Researcher: The target is peptide deformylase: MIRPIMTNRTFLSLPSSAATAADAQTAQDLLDTLAAHAHECVGMAANMIGTAKRIIVFDDEGTPRVMFNPEIVSRSGAYEAEEGCLSLPGSRRATRHRTIKVRFEDRDFQPREQTFAGFTAQIIQHEIDHCNGILI

The starting design is an antibody Fv: VH: EVQLVESGGGLVQPGGSLRLSCAASGFTLYLVVIHWVRQAPGKGLEWVGLISAYKDSAIYDPKFQDRATISADNSKNTAYLQMNSLRAEDTAVYYCARQVHLSLKYWGQGTLVTVSS VL: DIQMTQSPSSLSASVGDRVTITCRASRDSVSYLNWYQQKPGKAPKVLIYYTDNLAEGVPSRFSGSGSGTDYTLTISSLQPEDFATYYCLQYSRSLATFGQGTKVEIK

Co-folded model of the target and the binder:
Amino acid sequence: MIRPIMTNRTFLSLPSSAATAADAQTAQDLLDTLAAHAHECVGMAANMIGTAKRIIVFDDEGTPRVMFNPEIVSRSGAYEAEEGCLSLPGSRRATRHRTIKVRFEDRDFQPREQTFAGFTAQIIQHEIDHCNGILI
Amino acid sequence: EVQLVESGGGLVQPGGSLRLSCAASGFTLYLVVIHWVRQAPGKGLEWVGLISAYKDSAIYDPKFQDRATISADNSKNTAYLQMNSLRAEDTAVYYCARQVHLSLKYWGQGTLVTVSS
Amino acid sequence: DIQMTQSPSSLSASVGDRVTITCRASRDSVSYLNWYQQKPGKAPKVLIYYTDNLAEGVPSRFSGSGSGTDYTLTISSLQPEDFATYYCLQYSRSLATFGQGTKVEIK
């Protein structure tokens, strides 16, 4: 189901809690909502649809992907980026890493560890910031 | 391999209609955003609109809003551009393109529409 | 509605020259800015997306920069294969607009 975009800054500032397999419907709603905004948006965290769970979705080089409980376990190649968000006006600067290794559960809630680079890595870092209650 | 192939171009009389196809392969159309872009002979690129097949909705440049319809048939993995009330200035090569990371990464080769009496 | 004005409309340059092409938006509401190269008879090819990200397979002599209303594509050392027309494309509030193009000719 497509969900409204959350814009309450107090809610968005709250760290999200761990997701479980019981959050499968929230992950589907998040995928649906990303698809509805795909012309303007490359990734989302669940708090952006009003559910403070550690779930992100993103455009992995043209293929939508889901991560439950994403955690960056290593990173390299720091740089500065300017980024925007559907939930917030304007843009903001952030330190990002060109290469990251991420531990997560996939859409079937199976544990995965994968290295990401480039713009896809930037998207993932942005959505993890949302999971941590960072207004970015 | 991601591939887009436009078809349905040709000679059309003024006041007529066109229906162009964008056949997709190597990916599922349902999951992506498809854009239509045209280019008149010797002129620049002009954005016509897009479809988000998952939302089942299209967005158009206001110039085309009242006479263009962009649609998709997911069972045929094909997007369409319908334009009515054609004029000579609609003579162009029409491209479809697949969006990745908010850029038009994959393009078809284009199909020529000539509007002439 | 945002209009994009490219400068220059055309230019001639020698192999090895630094080439700069600019796009200016009519107002400060551009969300995303991309650059495309088109050779005669071919479909456009993305060079730069999201202002300064180099697309896959694009030589490092191409770079992008800018913010707000002013965006720049730079070719640091022009090569014979760079003879083409270049377009910027902006996205704003679900609408997209191309600049009118810049034709680069090799002297």
């Amino acid at each position: 189901m497509i969900r409204p975009i959350m814009t309450n800054r107090t809610f968005l500032s709250l760290p999200s809690s761990a997701a479980t397999a019981a959050d499968a419907q929230t992950a589907q709603d998040l995928l649906d909502t990303l698809a509805a905004h795909a012309h303007e948006c490359v990734g989302m965290a669940a708090n952006m649809i009003g559910t403070a769970k550690r779930i992100i979705v993103f455009d992995d080089e043209g293929t939508p992907r889901v991560m439950f409980n994403p955690e960056i376990v290593s990173r390299s190649g720091a740089y500065e980026a300017e980024e925007g968000c559907l939930s917030l006006p304007g843009s903001r600067r952030a330190t990002r890493h060109r290469t990251i290794k991420v531990r997560f559960e996939d859409r079937d809630f199976q544990p995965r560890e994968q290295t990401f680079a480039g713009f896809t890595a930037q998207i993932i870092q942005h959505e993890i910031d949302h999971c941590n209650g960072i207004l970015i | 391999e991601v591939q887009l192939v436009e078809s349905g171009g040709g000679l059309v009389q003024p006041g007529g209609s066109l229906r162009l196809s964008c056949a997709a392969s190597g990916f599922t159309l349902y999951l992506v955003v498809i854009h239509w872009v045209r280019q008149a002979p010797g002129k620049g690129l002009e954005w016509v609109g897009l479809i988000s097949a998952y939302k089942d909705s299209a967005i158009y440049d206001p110039k085309f809003q009242d006479r263009a319809t962009i649609s998709a048939d997911n069972s045929k993995n094909t997007a369409y551009l319908q334009m009515n009330s054609l004029r000579a200035e609609d003579t162009a090569v029409y491209y479809c393109a697949r969006q990745v990371h908010l850029s038009l990464k994959y393009w078809g080769q284009g199909t020529l529409v000539t509007v002439s009496s | 509605d945002i209009q994009m004005t490219q400068s220059p409309s055309s230019l001639s340059a020698s192999v090895g020259d630094r080439v700069t092409i600019t796009c200016r938006a009519s107002r400060d509401s551009v969300s995303y800015l991309n650059w495309y190269q088109q050779k005669p008879g071919k479909a456009p090819k993305v060079l730069i997306y999201y202002t300064d990200n180099l697309a896959e397979g694009v030589p490092s002599r191409f770079s992008g920069s800018g913010s707000g209303t002013d965006y720049t594509l730079t070719i640091s050392s022009l090569q014979p294969e760079d003879f083409a027309t270049y377009y910027c494309l902006q996205y704003s509030r679900s609408l997209a607009t191309f600049g009118q193009g810049t034709k680069v000719e090799i002297k």

Modeller: All structures and outcomes here are computed predictions, not measurements.

Researcher: Numbering each chain sequentially, with H: for heavy, L: for light and no prefix for the target, what do H:Y54K and L:S94E do to affinity?

Modeller: Predicted affinity holds steady, so the starting design stays. In CDR-H2, H:Y54 hydrogen-bonds to D32 on a target helix, while lysine forms a salt bridge there. In CDR-L3, L:S94E loses a hydrogen bond to H39. The effects might offset each other, but this variant cannot separate them.

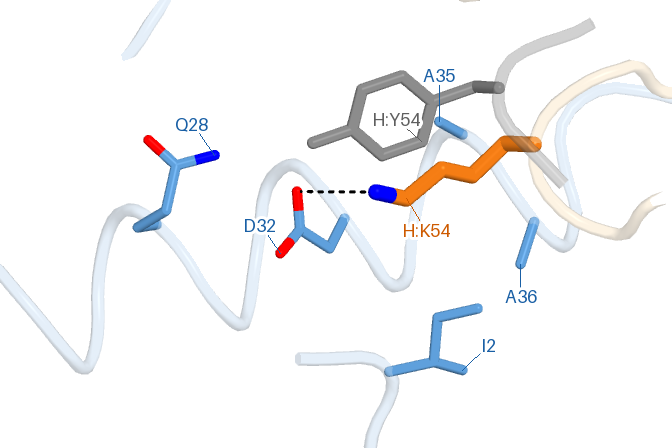
H:Y54K near I2, D32, A35 and A36, with the old side chain gray, the new one orange and target residues blue. The close-ups each come from a single predicted structure, whose polar contacts are dashed; some don't hold up in repeat predictions, and the text doesn't count them.

Researcher: Is H:Y30T tolerated without loss of affinity?

Modeller: Yes, and predicted affinity even improves, making this the best design so far. Neither side chain at this CDR-H1 position steadily touches the target. H:L102 gains a contact with C41, but the contacts don't clearly explain the improvement.

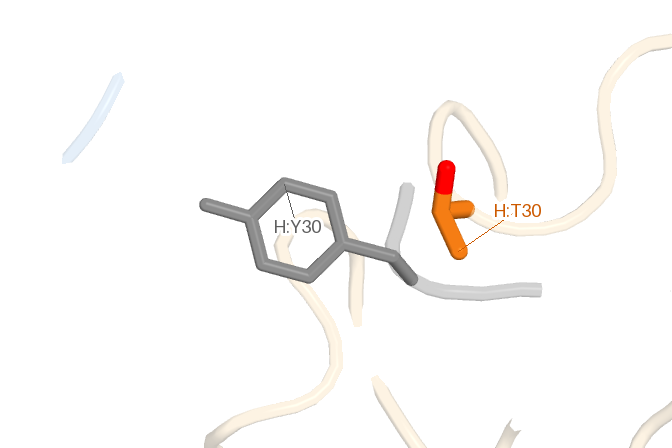
H:Y30T, with no target residue close enough to be drawn.

Researcher: Is H:L102E with L:S92L an upgrade?

Modeller: No, it's a large predicted downgrade, and both edits are dropped. H:L102 in CDR-H3 lies against the target loop from H39 to V42, and the backbone of L:S92 in CDR-L3 hydrogen-bonds to H39. The variant cannot be placed reliably on the target. A negative charge beside E40 is a plausible cause, though neither edit is isolated.

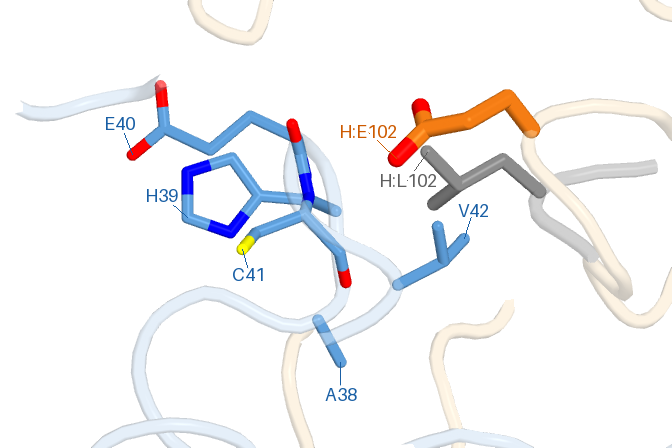
H:L102E beside A38, H39, E40, C41 and V42.

Researcher: Can you tell me whether L:N53F improves or worsens binding?

Modeller: It greatly improves predicted binding and joins H:Y30T in the best design so far. The CDR-L2 asparagine only grazes F119, whereas phenylalanine rests against G118, F119 and Q122 on a helix. The ring probably buries nonpolar surface that the small amide leaves exposed. The gain comes even though H:H101 loses its hydrogen bond to T120.

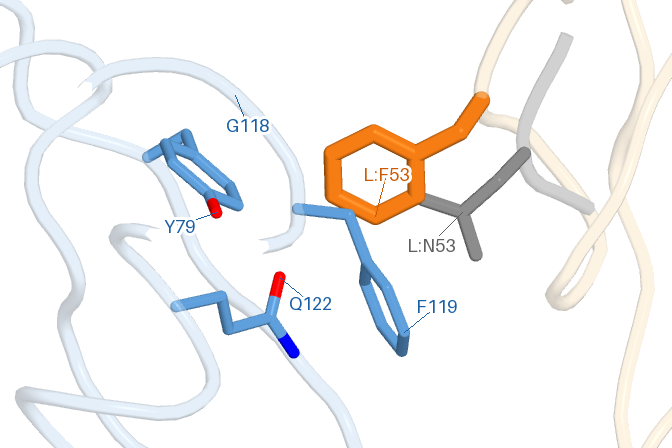
L:N53F beside Y79, G118, F119 and Q122.

Researcher: Is binding preserved in the variant with H:Y54I and H:L102M?

Modeller: No, predicted binding is reduced, so neither is kept. Methionine retains leucine's contacts with H39, E40 and V42. Isoleucine still meets A35 and A36, but loses tyrosine's contact with I2 and its hydrogen bond to the D32 backbone. That makes H:Y54I the likelier cause.

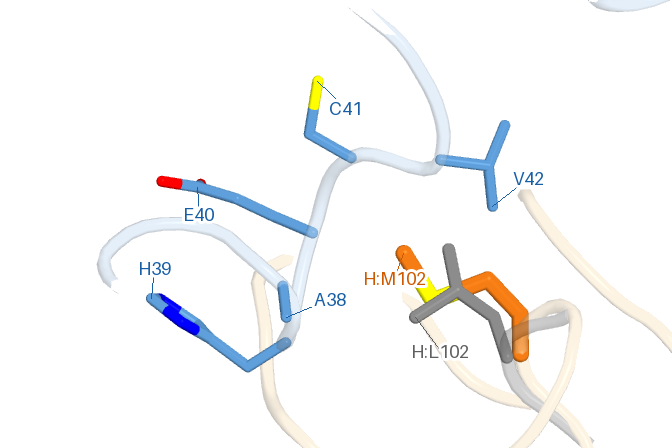
H:L102M beside A38, H39, E40, C41 and V42.

Researcher: What do H:L50D and L:Y32H do to affinity?

Modeller: They lower predicted affinity and are dropped. H:L50 in CDR-H2 leans on H39, and the shorter, charged aspartate loses that contact, perhaps because it prefers water. In CDR-L1, L:Y32H gives up a faint touch on E40. The hydrogen bond from L:Y50 to the E82 backbone also goes, and either edit could be responsible.

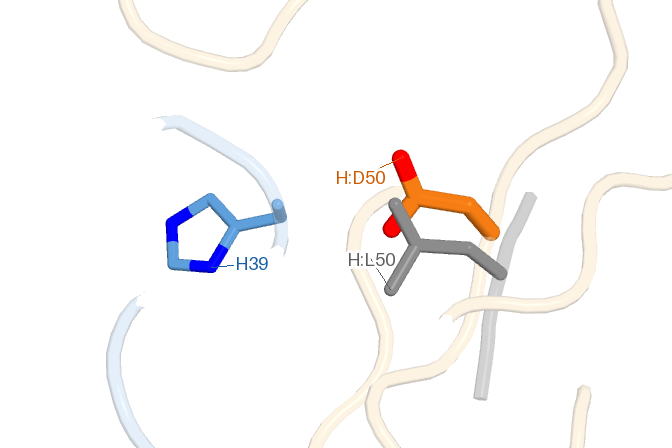
H:L50D beside H39.

Researcher: Are H:V33L and H:V100G tolerated together?

Modeller: No, predicted affinity falls sharply, and both valines stay. H:V33 in CDR-H1 touches A38 and H39, while H:V100 in CDR-H3 touches E61 and G62. No dependable bound arrangement emerges for the variant. Leucine may crowd its site, or glycine may remove packing and loosen CDR-H3.

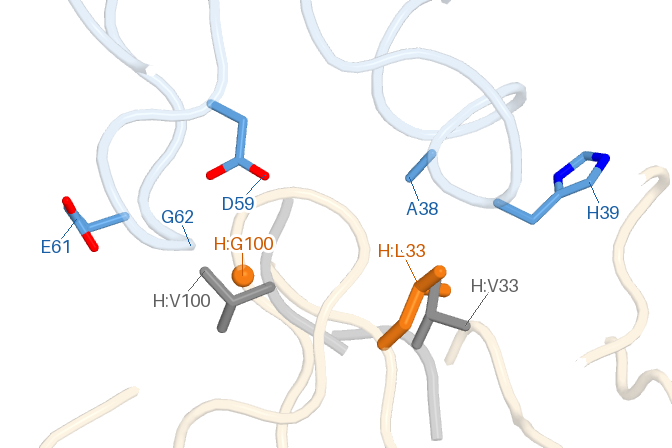
H:V33L and H:V100G with A38, H39, D59, E61 and G62.

Researcher: Is H:V33P an upgrade over the best design so far?

Modeller: No, it's a predicted downgrade, so valine remains. Proline still meets A38 and H39, and H:L31 gains a contact with P64, so the contacts don't explain the loss. Proline's constrained backbone and missing amide hydrogen may suit this position poorly.

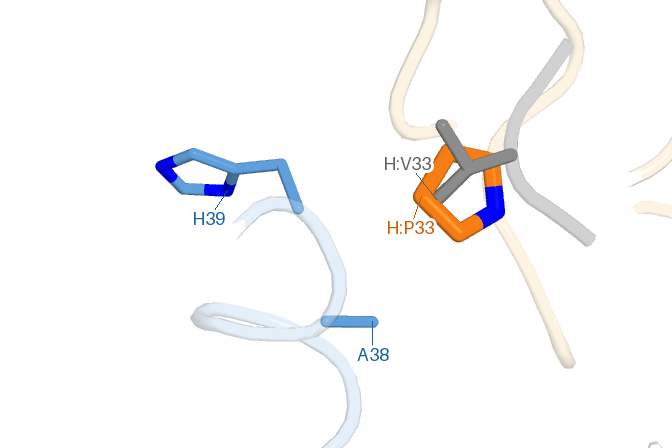
H:V33P beside A38 and H39.

Researcher: Does L:F53R improve or worsen binding?

Modeller: It worsens predicted binding greatly, so phenylalanine stays. Arginine touches F119 and hydrogen-bonds to Q122, but lacks the ring's close fit against G118 and Q122. H:V33 also loses contact with H39, and H:Y54 with A36. This helix seems to reward nonpolar coverage more than an added hydrogen bond.

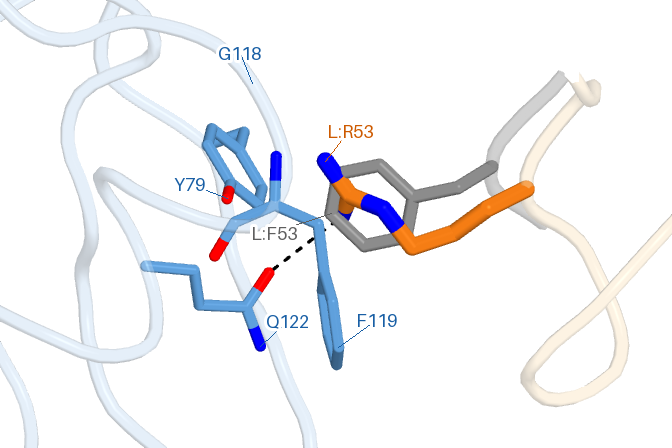
L:F53R beside Y79, G118, F119 and Q122.

Researcher: Is binding preserved with H:Y54K alone?

Modeller: No, modelled binding is reduced, and tyrosine stays. Lysine forms a salt bridge with D32, but loses the I2 contact and the hydrogen bond to the D32 backbone. The charge pair apparently doesn't make up for the ring here. The earlier neutral variant also carried L:S94E and lacked the edits since kept, and either difference could matter.

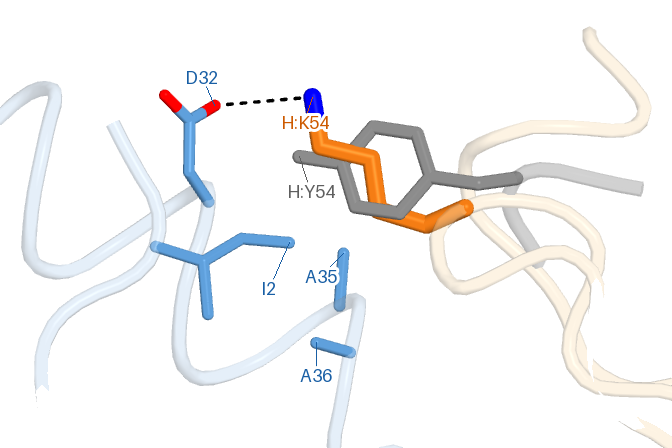
H:Y54K beside I2, D32, A35 and A36.

Researcher: What do H:S52I and H:K55I do to affinity?

Modeller: They raise predicted affinity, and both enter the best design so far. Just before these edits, neither CDR-H2 residue has a steady target contact. Now H:I52 sits against H39 and H:I55 against A36, while H:Q99 gains a hydrogen bond to the H39 backbone. Added nonpolar packing probably helps, though the credit belongs to the pair.

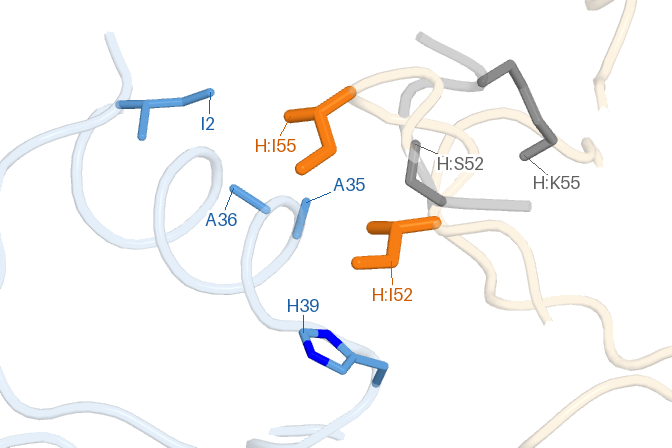
H:S52I and H:K55I with I2, A35, A36 and H39.

Researcher: Is H:H101Q tolerated without loss of affinity?

Modeller: Yes, predicted affinity is about unchanged, though the edit isn't carried forward. In CDR-H3, glutamine keeps the hydrogen bonds to D59 and the contacts with D59, E61 and F119. It loses the I123 contact and a hydrogen bond to the E61 backbone, and the salt bridge from H:K105 to E61 goes too. A new hydrogen bond to T120 may compensate.

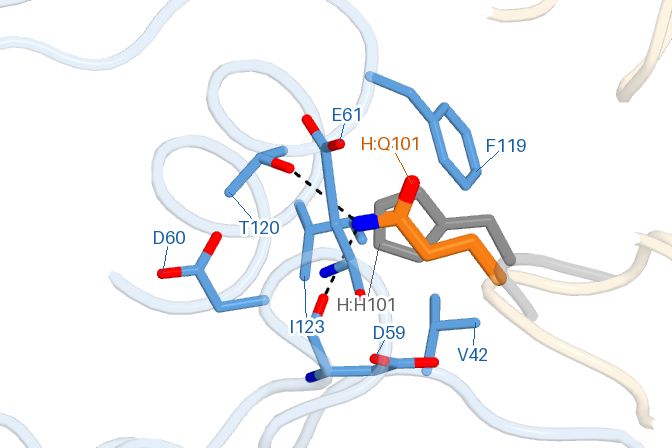
H:H101Q among D59, E61, F119, T120 and I123.

Researcher: Is H:Y54I by itself an upgrade?

Modeller: No, it's a predicted downgrade and is dropped. Tyrosine touches I2, D32 and A35 and hydrogen-bonds to D32, whereas isoleucine reaches only A35 and A36. Other contacts go as well, including H:I55 with A36 and L:F53 with Q122. Tyrosine's reach and hydroxyl seem to offer something that hydrophobicity alone doesn't.

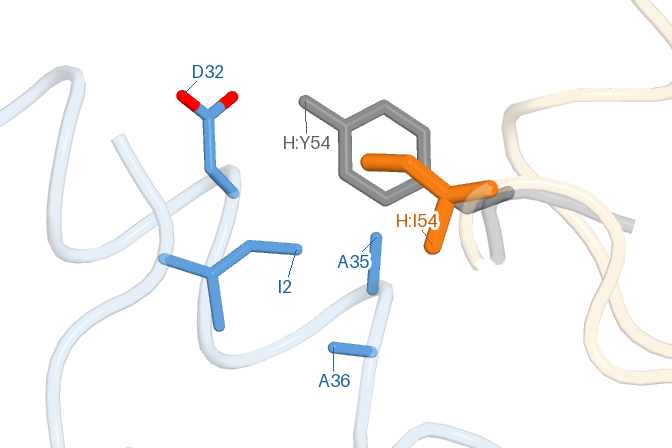
H:Y54I beside I2, D32, A35 and A36.

Researcher: Can you tell me whether combining H:Y54I with H:H101Q improves or worsens binding?

Modeller: It worsens predicted binding, so neither is kept. Glutamine again hydrogen-bonds to D59 and T120. Isoleucine now reaches I2 and D32, but its side chain cannot replace the hydrogen bond to D32. Given the single-edit variants, H:Y54I probably accounts for the loss.

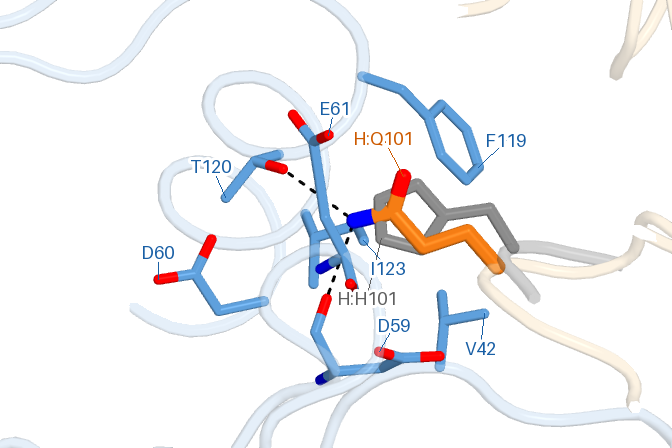
H:H101Q in the paired variant, among D59, E61, F119, T120 and I123.

Researcher: Is binding preserved with H:R98K and L:Y50F?

Modeller: No, predicted binding is reduced, and both are dropped. H:R98 in CDR-H3 hydrogen-bonds to the G62 backbone, while lysine only brushes that residue. In CDR-L2, L:Y50F keeps the F119 contact but, lacking a hydroxyl, loses the bond to the E82 backbone. H:Q99 also loses its bond to H39. These conservative edits probably cost useful hydrogen bonds, though their shares are unknown.

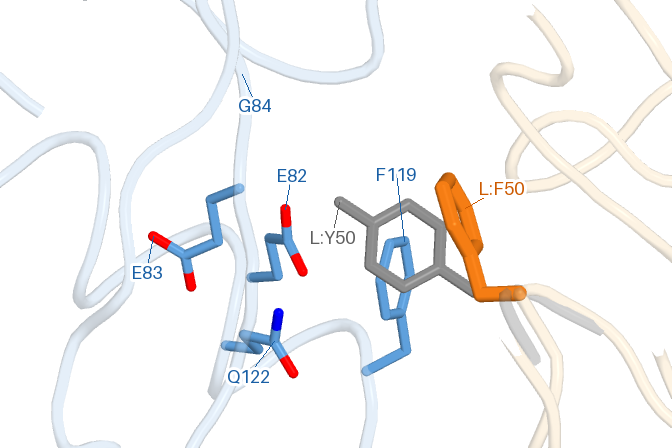
L:Y50F beside E82, E83, G84, F119 and Q122.

Researcher: What do H:H101Q and L:V30H do to affinity?

Modeller: Nothing meaningful in the predictions, so the best design so far stands. Glutamine again trades its I123 contact and E61 hydrogen bond for a bond to T120. In CDR-L1, L:V30 has no steady contact, while histidine hydrogen-bonds to target S91. L:S31 gains a hydrogen bond to E82, but L:D28 brings a like charge near E82, which may offset the gains.

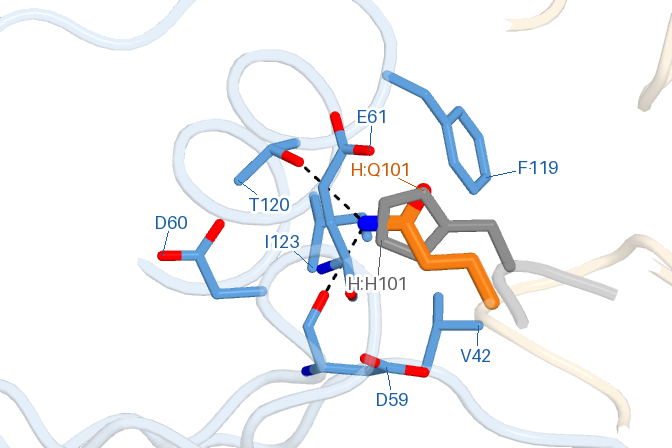
H:H101Q among V42, D59, E61, F119, T120 and I123.

Researcher: Which design is best overall?

Modeller: The one carrying H:Y30T, H:S52I, H:K55I and L:N53F. It is predicted to bind far better than the start, with a confidently modelled interface. Its sequence is: VH: EVQLVESGGGLVQPGGSLRLSCAASGFTLTLVVIHWVRQAPGKGLEWVGLIIAYIDSAIYDPKFQDRATISADNSKNTAYLQMNSLRAEDTAVYYCARQVHLSLKYWGQGTLVTVSS VL: DIQMTQSPSSLSASVGDRVTITCRASRDSVSYLNWYQQKPGKAPKVLIYYTDFLAEGVPSRFSGSGSGTDYTLTISSLQPEDFATYYCLQYSRSLATFGQGTKVEIK

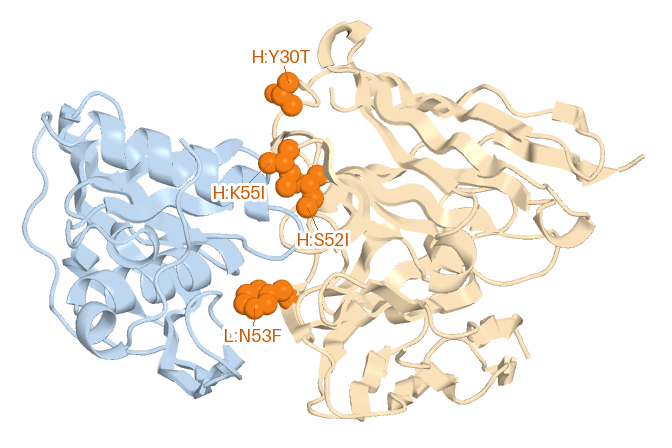
The whole final complex, with the target pale blue, the binder pale orange and side chains that differ from the start as orange spheres.

Researcher: What does this target want from a binder?

Modeller: Most clearly, the predictions favor aromatic coverage around F119, with L:F53 alongside L:Y49 and L:Y50. From D32 to V42, they favor nonpolar side chains at H:V33, H:L50, H:I52, H:I55 and H:L102, though much of that evidence comes from paired edits. H:Y54 adds both a ring and a hydrogen bond to D32.

From D59 to G62, the favored design uses H:V100 for packing and a polar residue at H:101, where histidine and glutamine fare alike. H:R98 and L:Y50 supply hydrogen bonds to the target backbone. Threonine is favored over tyrosine at H:30, for unclear reasons.

The predictions argue against arginine at L:53, isoleucine or lysine at H:54 and proline at H:33. More tentatively, they disfavor acidic residues at H:50 or H:102, enlarging H:V33 while removing the H:V100 side chain, and conservative edits that give up hydrogen bonds to the target backbone.